Interviewer: A glutamate sits among aromatic and greasy side chains in a pocket of our target, the (S)-ureidoglycine aminohydrolase cupin domain-containing protein from Microbacteriaceae.

The target sequence is: MTQHVAVTDVFERIADAGPLQAPLGTSTTGPTQTWLEEFTSDSEKGVHTGFWRCDPGVSEWDFAEIGEVIHVLRGRMTVTEQGGEPVALGPGDVASFPIGWKGTWEITETLEKFYVML

The starting minibinder, 73 residues long, is: MLNLSQEEIRELMRKIEEKHPKHYSKRRRKKIEKIIESSELTPDDLKRAFRILGSYEAQNDEDIQKLRELVEQ

This is the structural model for those sequences.
């Protein structure tokens, strides 16, 4: 059965998910509000998708056990892998954080994204 | 400082899994069950368990945050 949702409807209703904190993202600039709406979950294949909003702040991320692919829908962020160059992301951009990626996410405008964890 | 026995830590891990049954793949569940079945939970076992049990959907779960405190103390 096709599962579908309009992105604008998601972000109009998206639920408070509390502050951004470990084990994935650890805020270094103080409490950062997040919102979450799950979309699909396939535990057999280990693939989970959803929508996420996060207010501005700086956080550390460690994709040790699962990776993530994101599609930025609104907002702005810069991601910097340890030892690497910063990459600026804005609306429409896609980024991949494979298993082993460790680095910094800097959100400068409230970010809204679609994510795939795999 | 959080002081839990080895068995209380195992129960904490089981509680997290039971609370979020669809958030963990078979592979991740298998890894966590092997840690739970260990005769001795080491500090490295706690760090691994914390990394395995993390997800967007459970990130702010109070039991996951309790496990984080154990890892960081």
């Amino acid at each position: 059965m096709t599962q579908h949702v309009a992105v604008t409807d998601v972000f109009e209703r998206i639920a408070d998910a509390g502050p951004l904190q470990a084990p994935l993202g650890t805020s270094t600039t103080g409490p950062t509000q997040t919102w979450l709406e799950e979309f699909t979950s396939d535990s057999e294949k280990g693939v989970h998708t959803g929508f996420w909003r996060c207010d501005p702040g700086v956080s550390e991320w460690d994709f040790a056990e699962i990776g993530e692919v994101i599609h930025v829908l609104r907002g702005r962020m810069t991601v910097t892998e340890q030892g690497g160059e910063p990459v600026a992301l804005g609306p429409g951009d896609v980024a991949s954080f494979p298993i082993g990626w460790k680095g910094t996410w800097e959100i400068t405008e409230t970010l809204e994204k679609f994510y795939v964890m795999l | 400082m959080l002081n839990l026995s080895q068995e209380e830590i195992r129960e904490l891990m089981r509680k997290i899994e039971e609370k979020h049954p669809k958030h963990y793949s078979k592979r991740r569940r298998k890894k966590i069950e092997k840690i739970i079945e260990s005769s001795e939970l080491t500090p490295d076992d706690l760090k691994r368990a914390f990394r395995i049990l993390g997800s967007y959907e459970a990130q702010n779960d109070e039991d996951i945050q309790k496990l984080r405190e154990l890892v960081e103390q």

What meets that glutamate?

Designer: The binder's Tyr56, which hydrogen-bonds to it, Glu68, and to the target's Lys113. All structures and binding effects here are computed, not measured.

Interviewer: Could aspartate in place of Lys31, in the binder's second helix, weaken the interaction?

Designer: Yes, it likely does. Lys31 forms a salt bridge with the target's Glu65, and the variant has no reliable pose. Aspartate presumably turns attraction into repulsion. We keep the starting design.

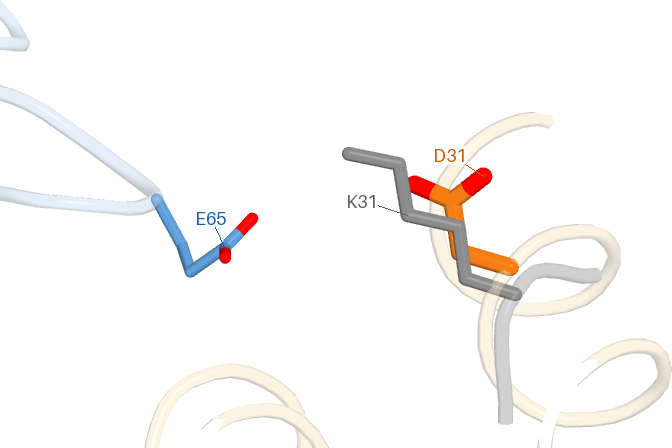
Aspartate in place of Lys31 near Glu65, with the old side chain gray, the new one orange and target residues blue. Throughout, dashed lines are the polar contacts of just the one model drawn; some don't hold up in repeat predictions, and the text doesn't count them.

Interviewer: Any binding penalty from asparagine in place of Gln59, in a binder loop?

Designer: None; a large gain is predicted. Glutamine only grazes the target from Leu20 to Pro23. Asparagine hydrogen-bonds to the backbone of Gln21 and packs against Leu24, so the shorter amide seems to fit this target loop better. Although the binder's Arg51 loses its salt bridge, this becomes the working design.

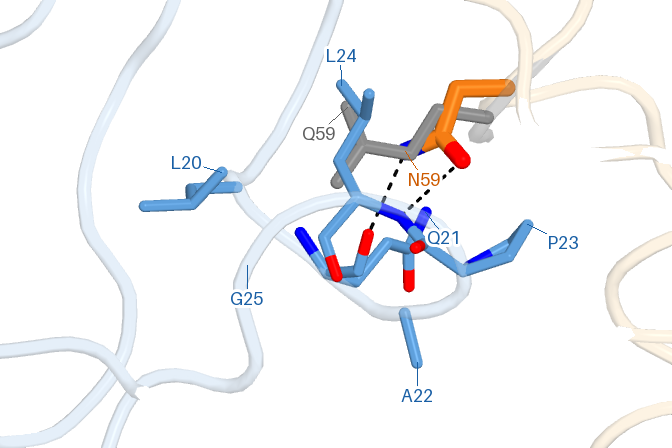
Asparagine in place of Gln59, beside target residues Leu20 through Gly25.

Interviewer: What happens if we go with glutamate in place of the loop residue Tyr56?

Designer: Predicted binding gets much weaker. Besides making its hydrogen bonds, tyrosine packs against the target's Leu24, Leu36, Trp52, Trp61, Tyr115 and Met117. Glutamate yields no dependable pose, probably because it removes the ring and brings negative charge toward Glu68.

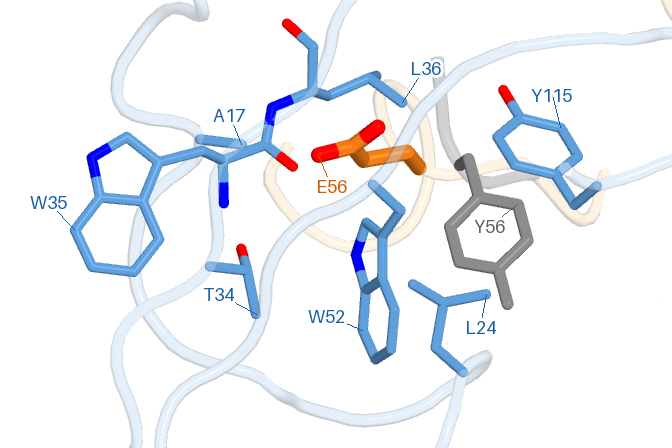
Glutamate in place of Tyr56, overlaid on the earlier pose near the target's Leu24, Leu36, Trp52 and Tyr115.

Interviewer: Do leucine in place of Pro21, in a loop, and methionine in place of Phe50, in the third helix, together reduce binding?

Designer: Yes, in the prediction. Proline's faint touch on the target's Ser43 disappears, while methionine covers its Ala22 and Pro23 as phenylalanine does. Some hydrogen bonds elsewhere go and others form. Neither edit can be blamed alone, and both are dropped.

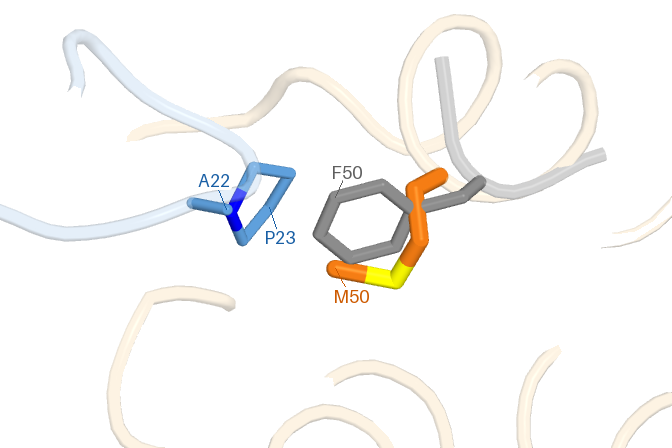
Methionine in place of Phe50, with the target's Ala22 and Pro23.

Interviewer: Tell me whether glutamate in place of Arg27, in the second helix, leaves binding better or worse.

Designer: Worse, as modelled. Arginine just brushes the target's Glu65, and glutamate makes no lasting contact. Reversing a charge near that acid may cost something even without a salt bridge to break.

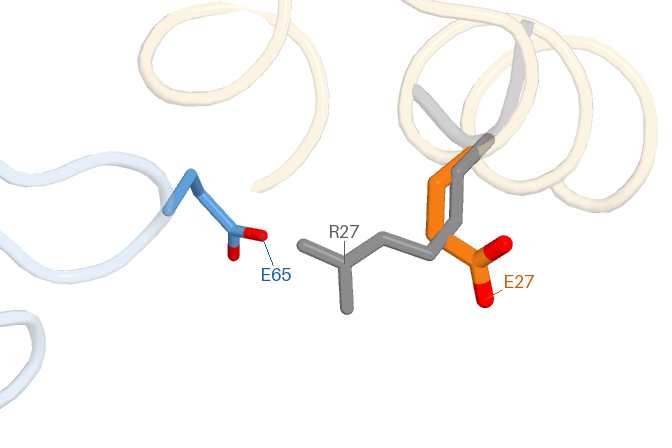
Glutamate in place of Arg27, near the target's Glu65.

Interviewer: True or false: with phenylalanine in place of its neighbour Arg28, the binder holds less tightly than the working design.

Designer: True, by the prediction. Arginine skims the target's His48, Glu65 and Ile66, whereas phenylalanine packs against Glu65 and Ile66. But a positive charge leaves an acidic area, and the binder's Tyr56 loses contact with the target's Leu36, which may outweigh that packing.

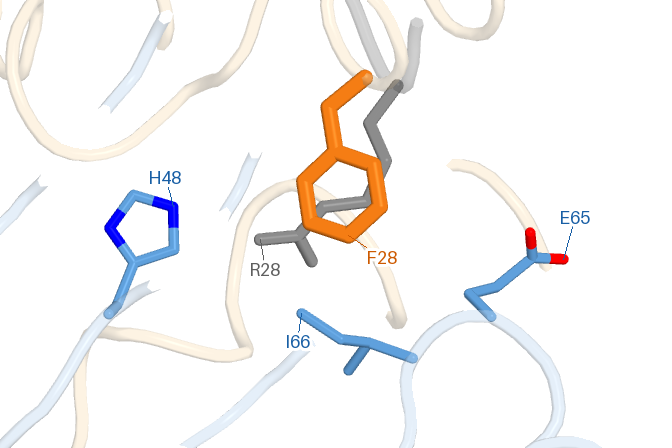
Phenylalanine in place of Arg28, with the target's His48, Glu65 and Ile66.

Interviewer: Could aspartate in place of the loop residue Ser55 weaken the interaction?

Designer: Yes, likely by a lot. Serine hardly touches the target's Leu24, yet aspartate leaves no convincing pose. That slim contact doesn't explain it; perhaps a negative charge is unwelcome so near the pocket.

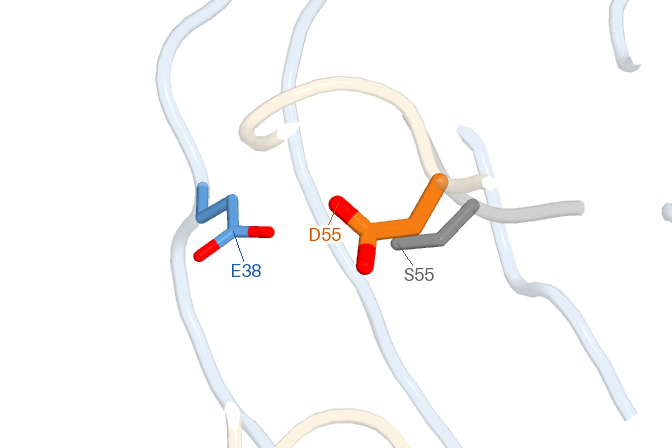
Aspartate in place of Ser55, with the target's Glu38.

Interviewer: Any penalty from arginine in place of His23, in the loop before the second helix?

Designer: Yes, a predicted penalty. Histidine hydrogen-bonds to the target's Glu38. Arginine loses that bond and instead uses its backbone to bond to the target's His48. Despite its complementary charge, the longer side chain seems poorly placed.

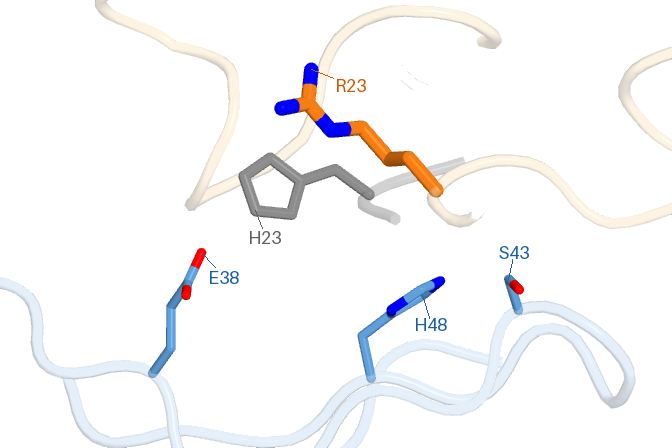
Arginine in place of His23, near the target's Glu38, Ser43 and His48.

Interviewer: What happens with tyrosine in place of the loop residue Gly54?

Designer: Predicted binding improves. Glycine scarcely reaches the target's Pro23, while tyrosine lies against both Pro23 and Leu24, plausibly covering exposed nonpolar surface. The binder's Arg51 also regains its salt bridge to the target's Asp62. This is the new working design.

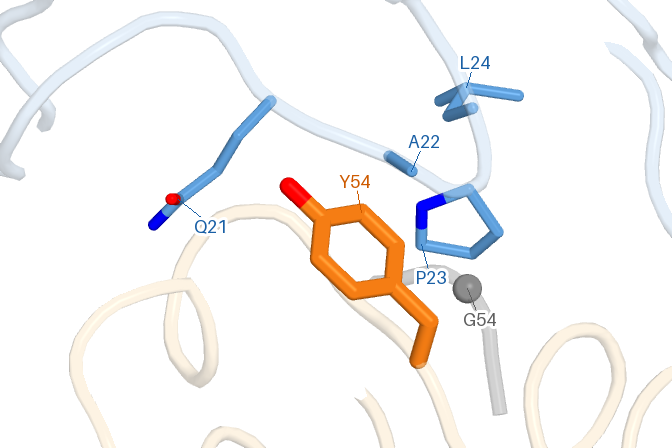
Tyrosine in place of Gly54, beside target residues Gln21 through Leu24.

Interviewer: Do lysine in place of Arg29 and leucine in place of Ile36, both in the second helix, reduce binding?

Designer: No, they are predicted to increase it. Arg29 only grazes the target's Ser43, Ile36 has no steady contact, and neither replacement has one. The benefit may be indirect: the binder's Arg48 gains a salt bridge to the target's Glu65, and its Lys22 a backbone hydrogen bond to Ser41. We can't divide the credit, and both edits join the working design.

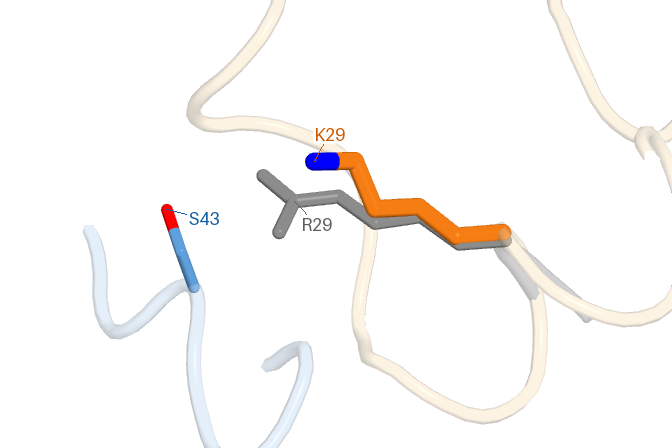
Lysine in place of Arg29, near the target's Ser43.

Interviewer: Does arginine in place of the loop residue Asn60 leave binding better or worse?

Designer: Far worse, as computed. Asparagine rests on the target's Gly18. Arginine keeps that, adds packing on Ala17 and forms a salt bridge with Asp16. However, the binder's His23 and Arg48 lose their bonds to the target's Glu38 and Glu65, so accommodating it may shift the whole binder.

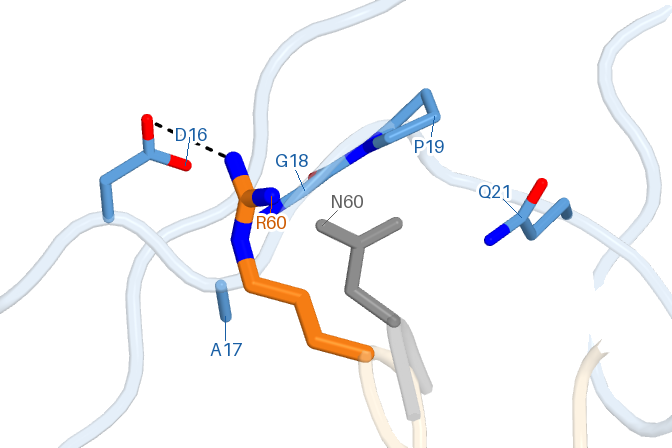
Arginine in place of Asn60, with the target's Asp16, Ala17, Gly18, Pro19 and Gln21.

Interviewer: True or false: proline in place of the loop residue Glu57 makes binding less tight.

Designer: False; predicted binding is roughly equal. Glutamate packs against the target's Glu38 despite their like charges. Proline removes that repulsion and packs against Leu36 as well, but the binder's Lys22 loses its salt bridge to Glu38. The effects may cancel, and the working design keeps glutamate.

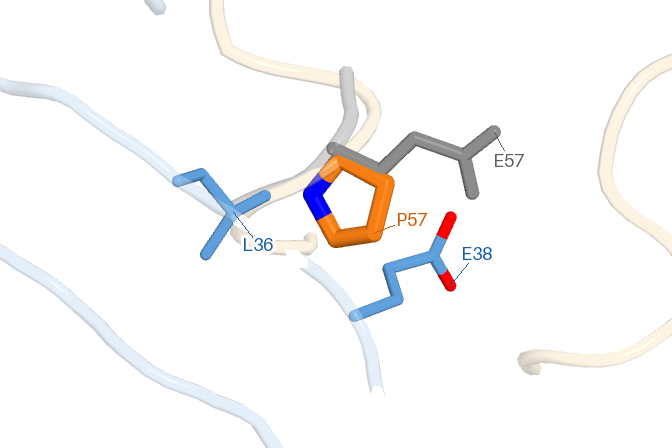
Proline in place of Glu57, with the target's Leu36 and Glu38.

Interviewer: Could phenylalanine in place of both Tyr56 and Arg68, the latter in the fourth helix, weaken the interaction?

Designer: Yes, it likely weakens it greatly, and no trustworthy pose emerges. Phenylalanine lacks the hydroxyl that tyrosine offers the target's Glu68 and Lys113. Nor can it replace the binder arginine's hydrogen bond to the backbone of the target's Ala22. Either loss could matter.

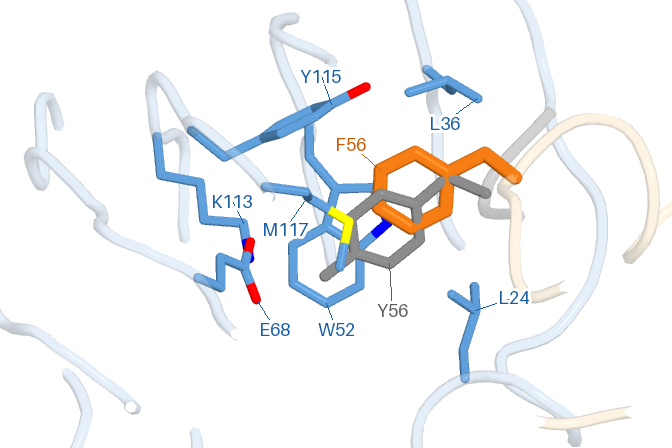
Phenylalanine in place of Tyr56, among the target's Leu24, Leu36, Trp52, Glu68, Lys113 and Tyr115.

Interviewer: Any penalty from asparagine in place of Ile52, in the third helix, together with methionine in place of Tyr56?

Designer: Yes, a heavy predicted penalty, with no settled pose. Isoleucine packs against the target's Glu65, and asparagine offers less nonpolar surface. Methionine is greasy but has neither tyrosine's ring nor its hydroxyl. Their separate effects are unknown.

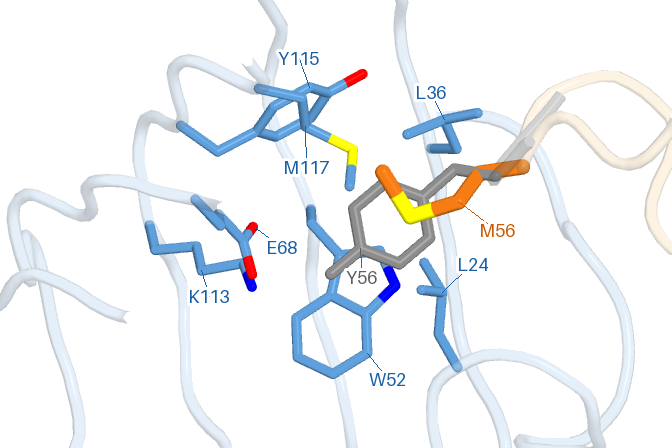
Methionine in place of Tyr56, among the target's Leu24, Leu36, Trp52, Glu68, Lys113 and Met117.

Interviewer: And what happens with only asparagine in place of Tyr56?

Designer: Predicted binding gets much weaker, again without a reliable pose. Asparagine can hydrogen-bond, but is probably too short to fill the pocket and reach the target's Glu68 and Lys113 as tyrosine does.

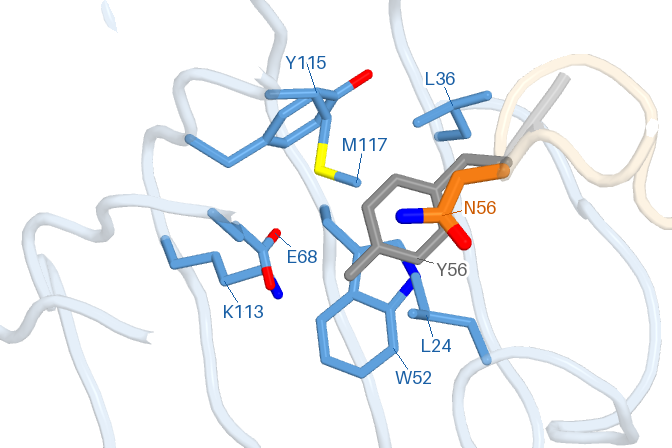
Asparagine in place of Tyr56, overlaid on the earlier pose near the target's Trp52, Glu68, Lys113 and Tyr115.

Interviewer: Does tyrosine in place of His23 reduce binding?

Designer: Yes, sharply, in the prediction. Tyrosine still hydrogen-bonds to the target's Glu38, and adds packing on Glu38 and His48 plus a backbone bond to His48. Those contacts don't explain the drop. Since arginine also fares worse here, larger side chains may fit badly.

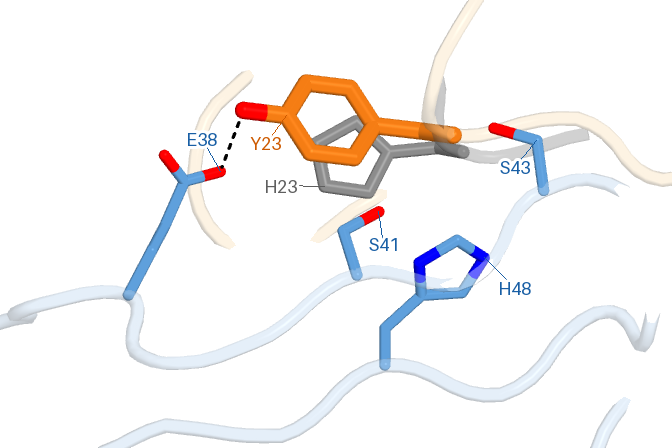
Tyrosine in place of His23, with the target's Glu38, Ser41, Ser43 and His48.

Interviewer: Better or worse with asparagine in place of Arg51, in the third helix?

Designer: Worse, as modelled. Arginine forms a salt bridge with the target's Asp62 and packs against Glu65. Asparagine packs against Ala64 and Glu65 but has no charge, and the binder's Arg48 loses its salt bridge too. This acidic patch appears to prefer positive partners.

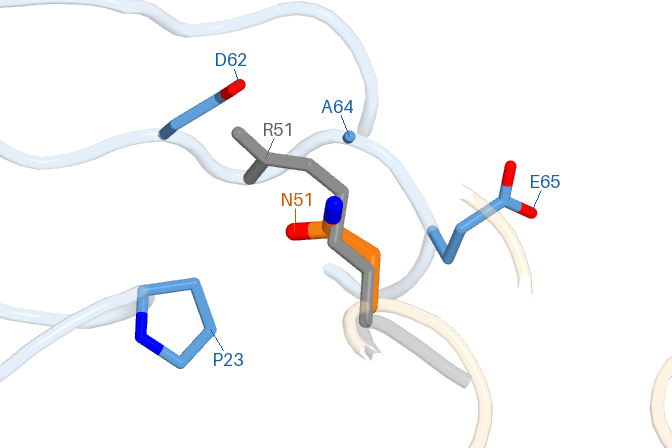
Asparagine in place of Arg51, with the target's Pro23, Asp62, Ala64 and Glu65.

Interviewer: True or false: tyrosine in place of His23 with glutamine in place of Phe50 binds less tightly than the working design.

Designer: True; predicted binding is far weaker. Tyrosine again bonds to the target's Glu38 and His48, while glutamine keeps phenylalanine's contact with Pro23 but loses Ala22. The tyrosine edit fares very badly alone, so glutamine's share is unclear.

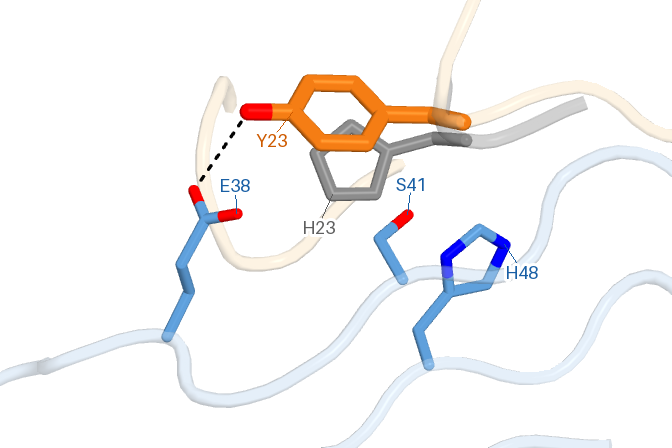
Tyrosine in place of His23, with the target's Glu38, Ser41 and His48.

Interviewer: Which design comes out best overall?

Designer: The one carrying Asn59, Tyr54, Lys29 and Leu36. It has a confidently modelled interface and is predicted to bind far better than the start.

Its sequence is: MLNLSQEEIRELMRKIEEKHPKHYSKRRKKKIEKILESSELTPDDLKRAFRILYSYEANNDEDIQKLRELVEQ

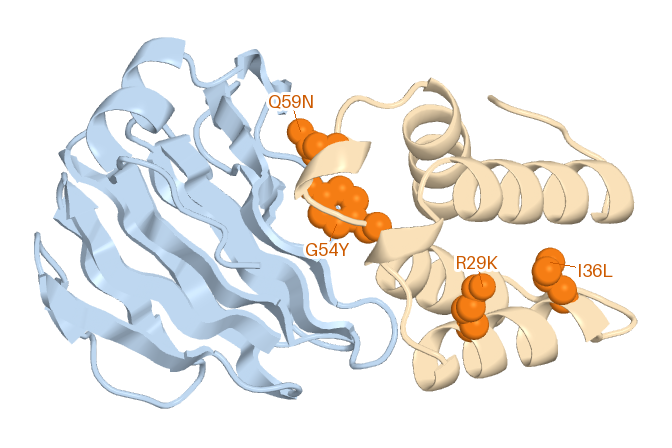
The final complex, with the target pale blue, the binder pale orange and side chains that differ from the start as orange spheres.

Interviewer: What does this target want from a binder?

Designer: The predictions favor tyrosine at binder position 56, with its ring in the pocket and its hydroxyl at the target's Glu68 and Lys113. Along the target's stretch from Ala17 to Leu24, they favor aromatic cover from Tyr54, probably helped by Phe50, and compact amides at binder positions 59 and 60. The target's Asp62 and Glu65 suit positive partners, here Lys31, Arg48 and Arg51, while its Glu38 pairs with the binder's Lys22 and His23.

They disfavor replacing Tyr56, putting acids at binder positions 27, 31 or 55, swapping Arg28 for phenylalanine, and enlarging His23 or Asn60, even when the larger side chain adds contacts.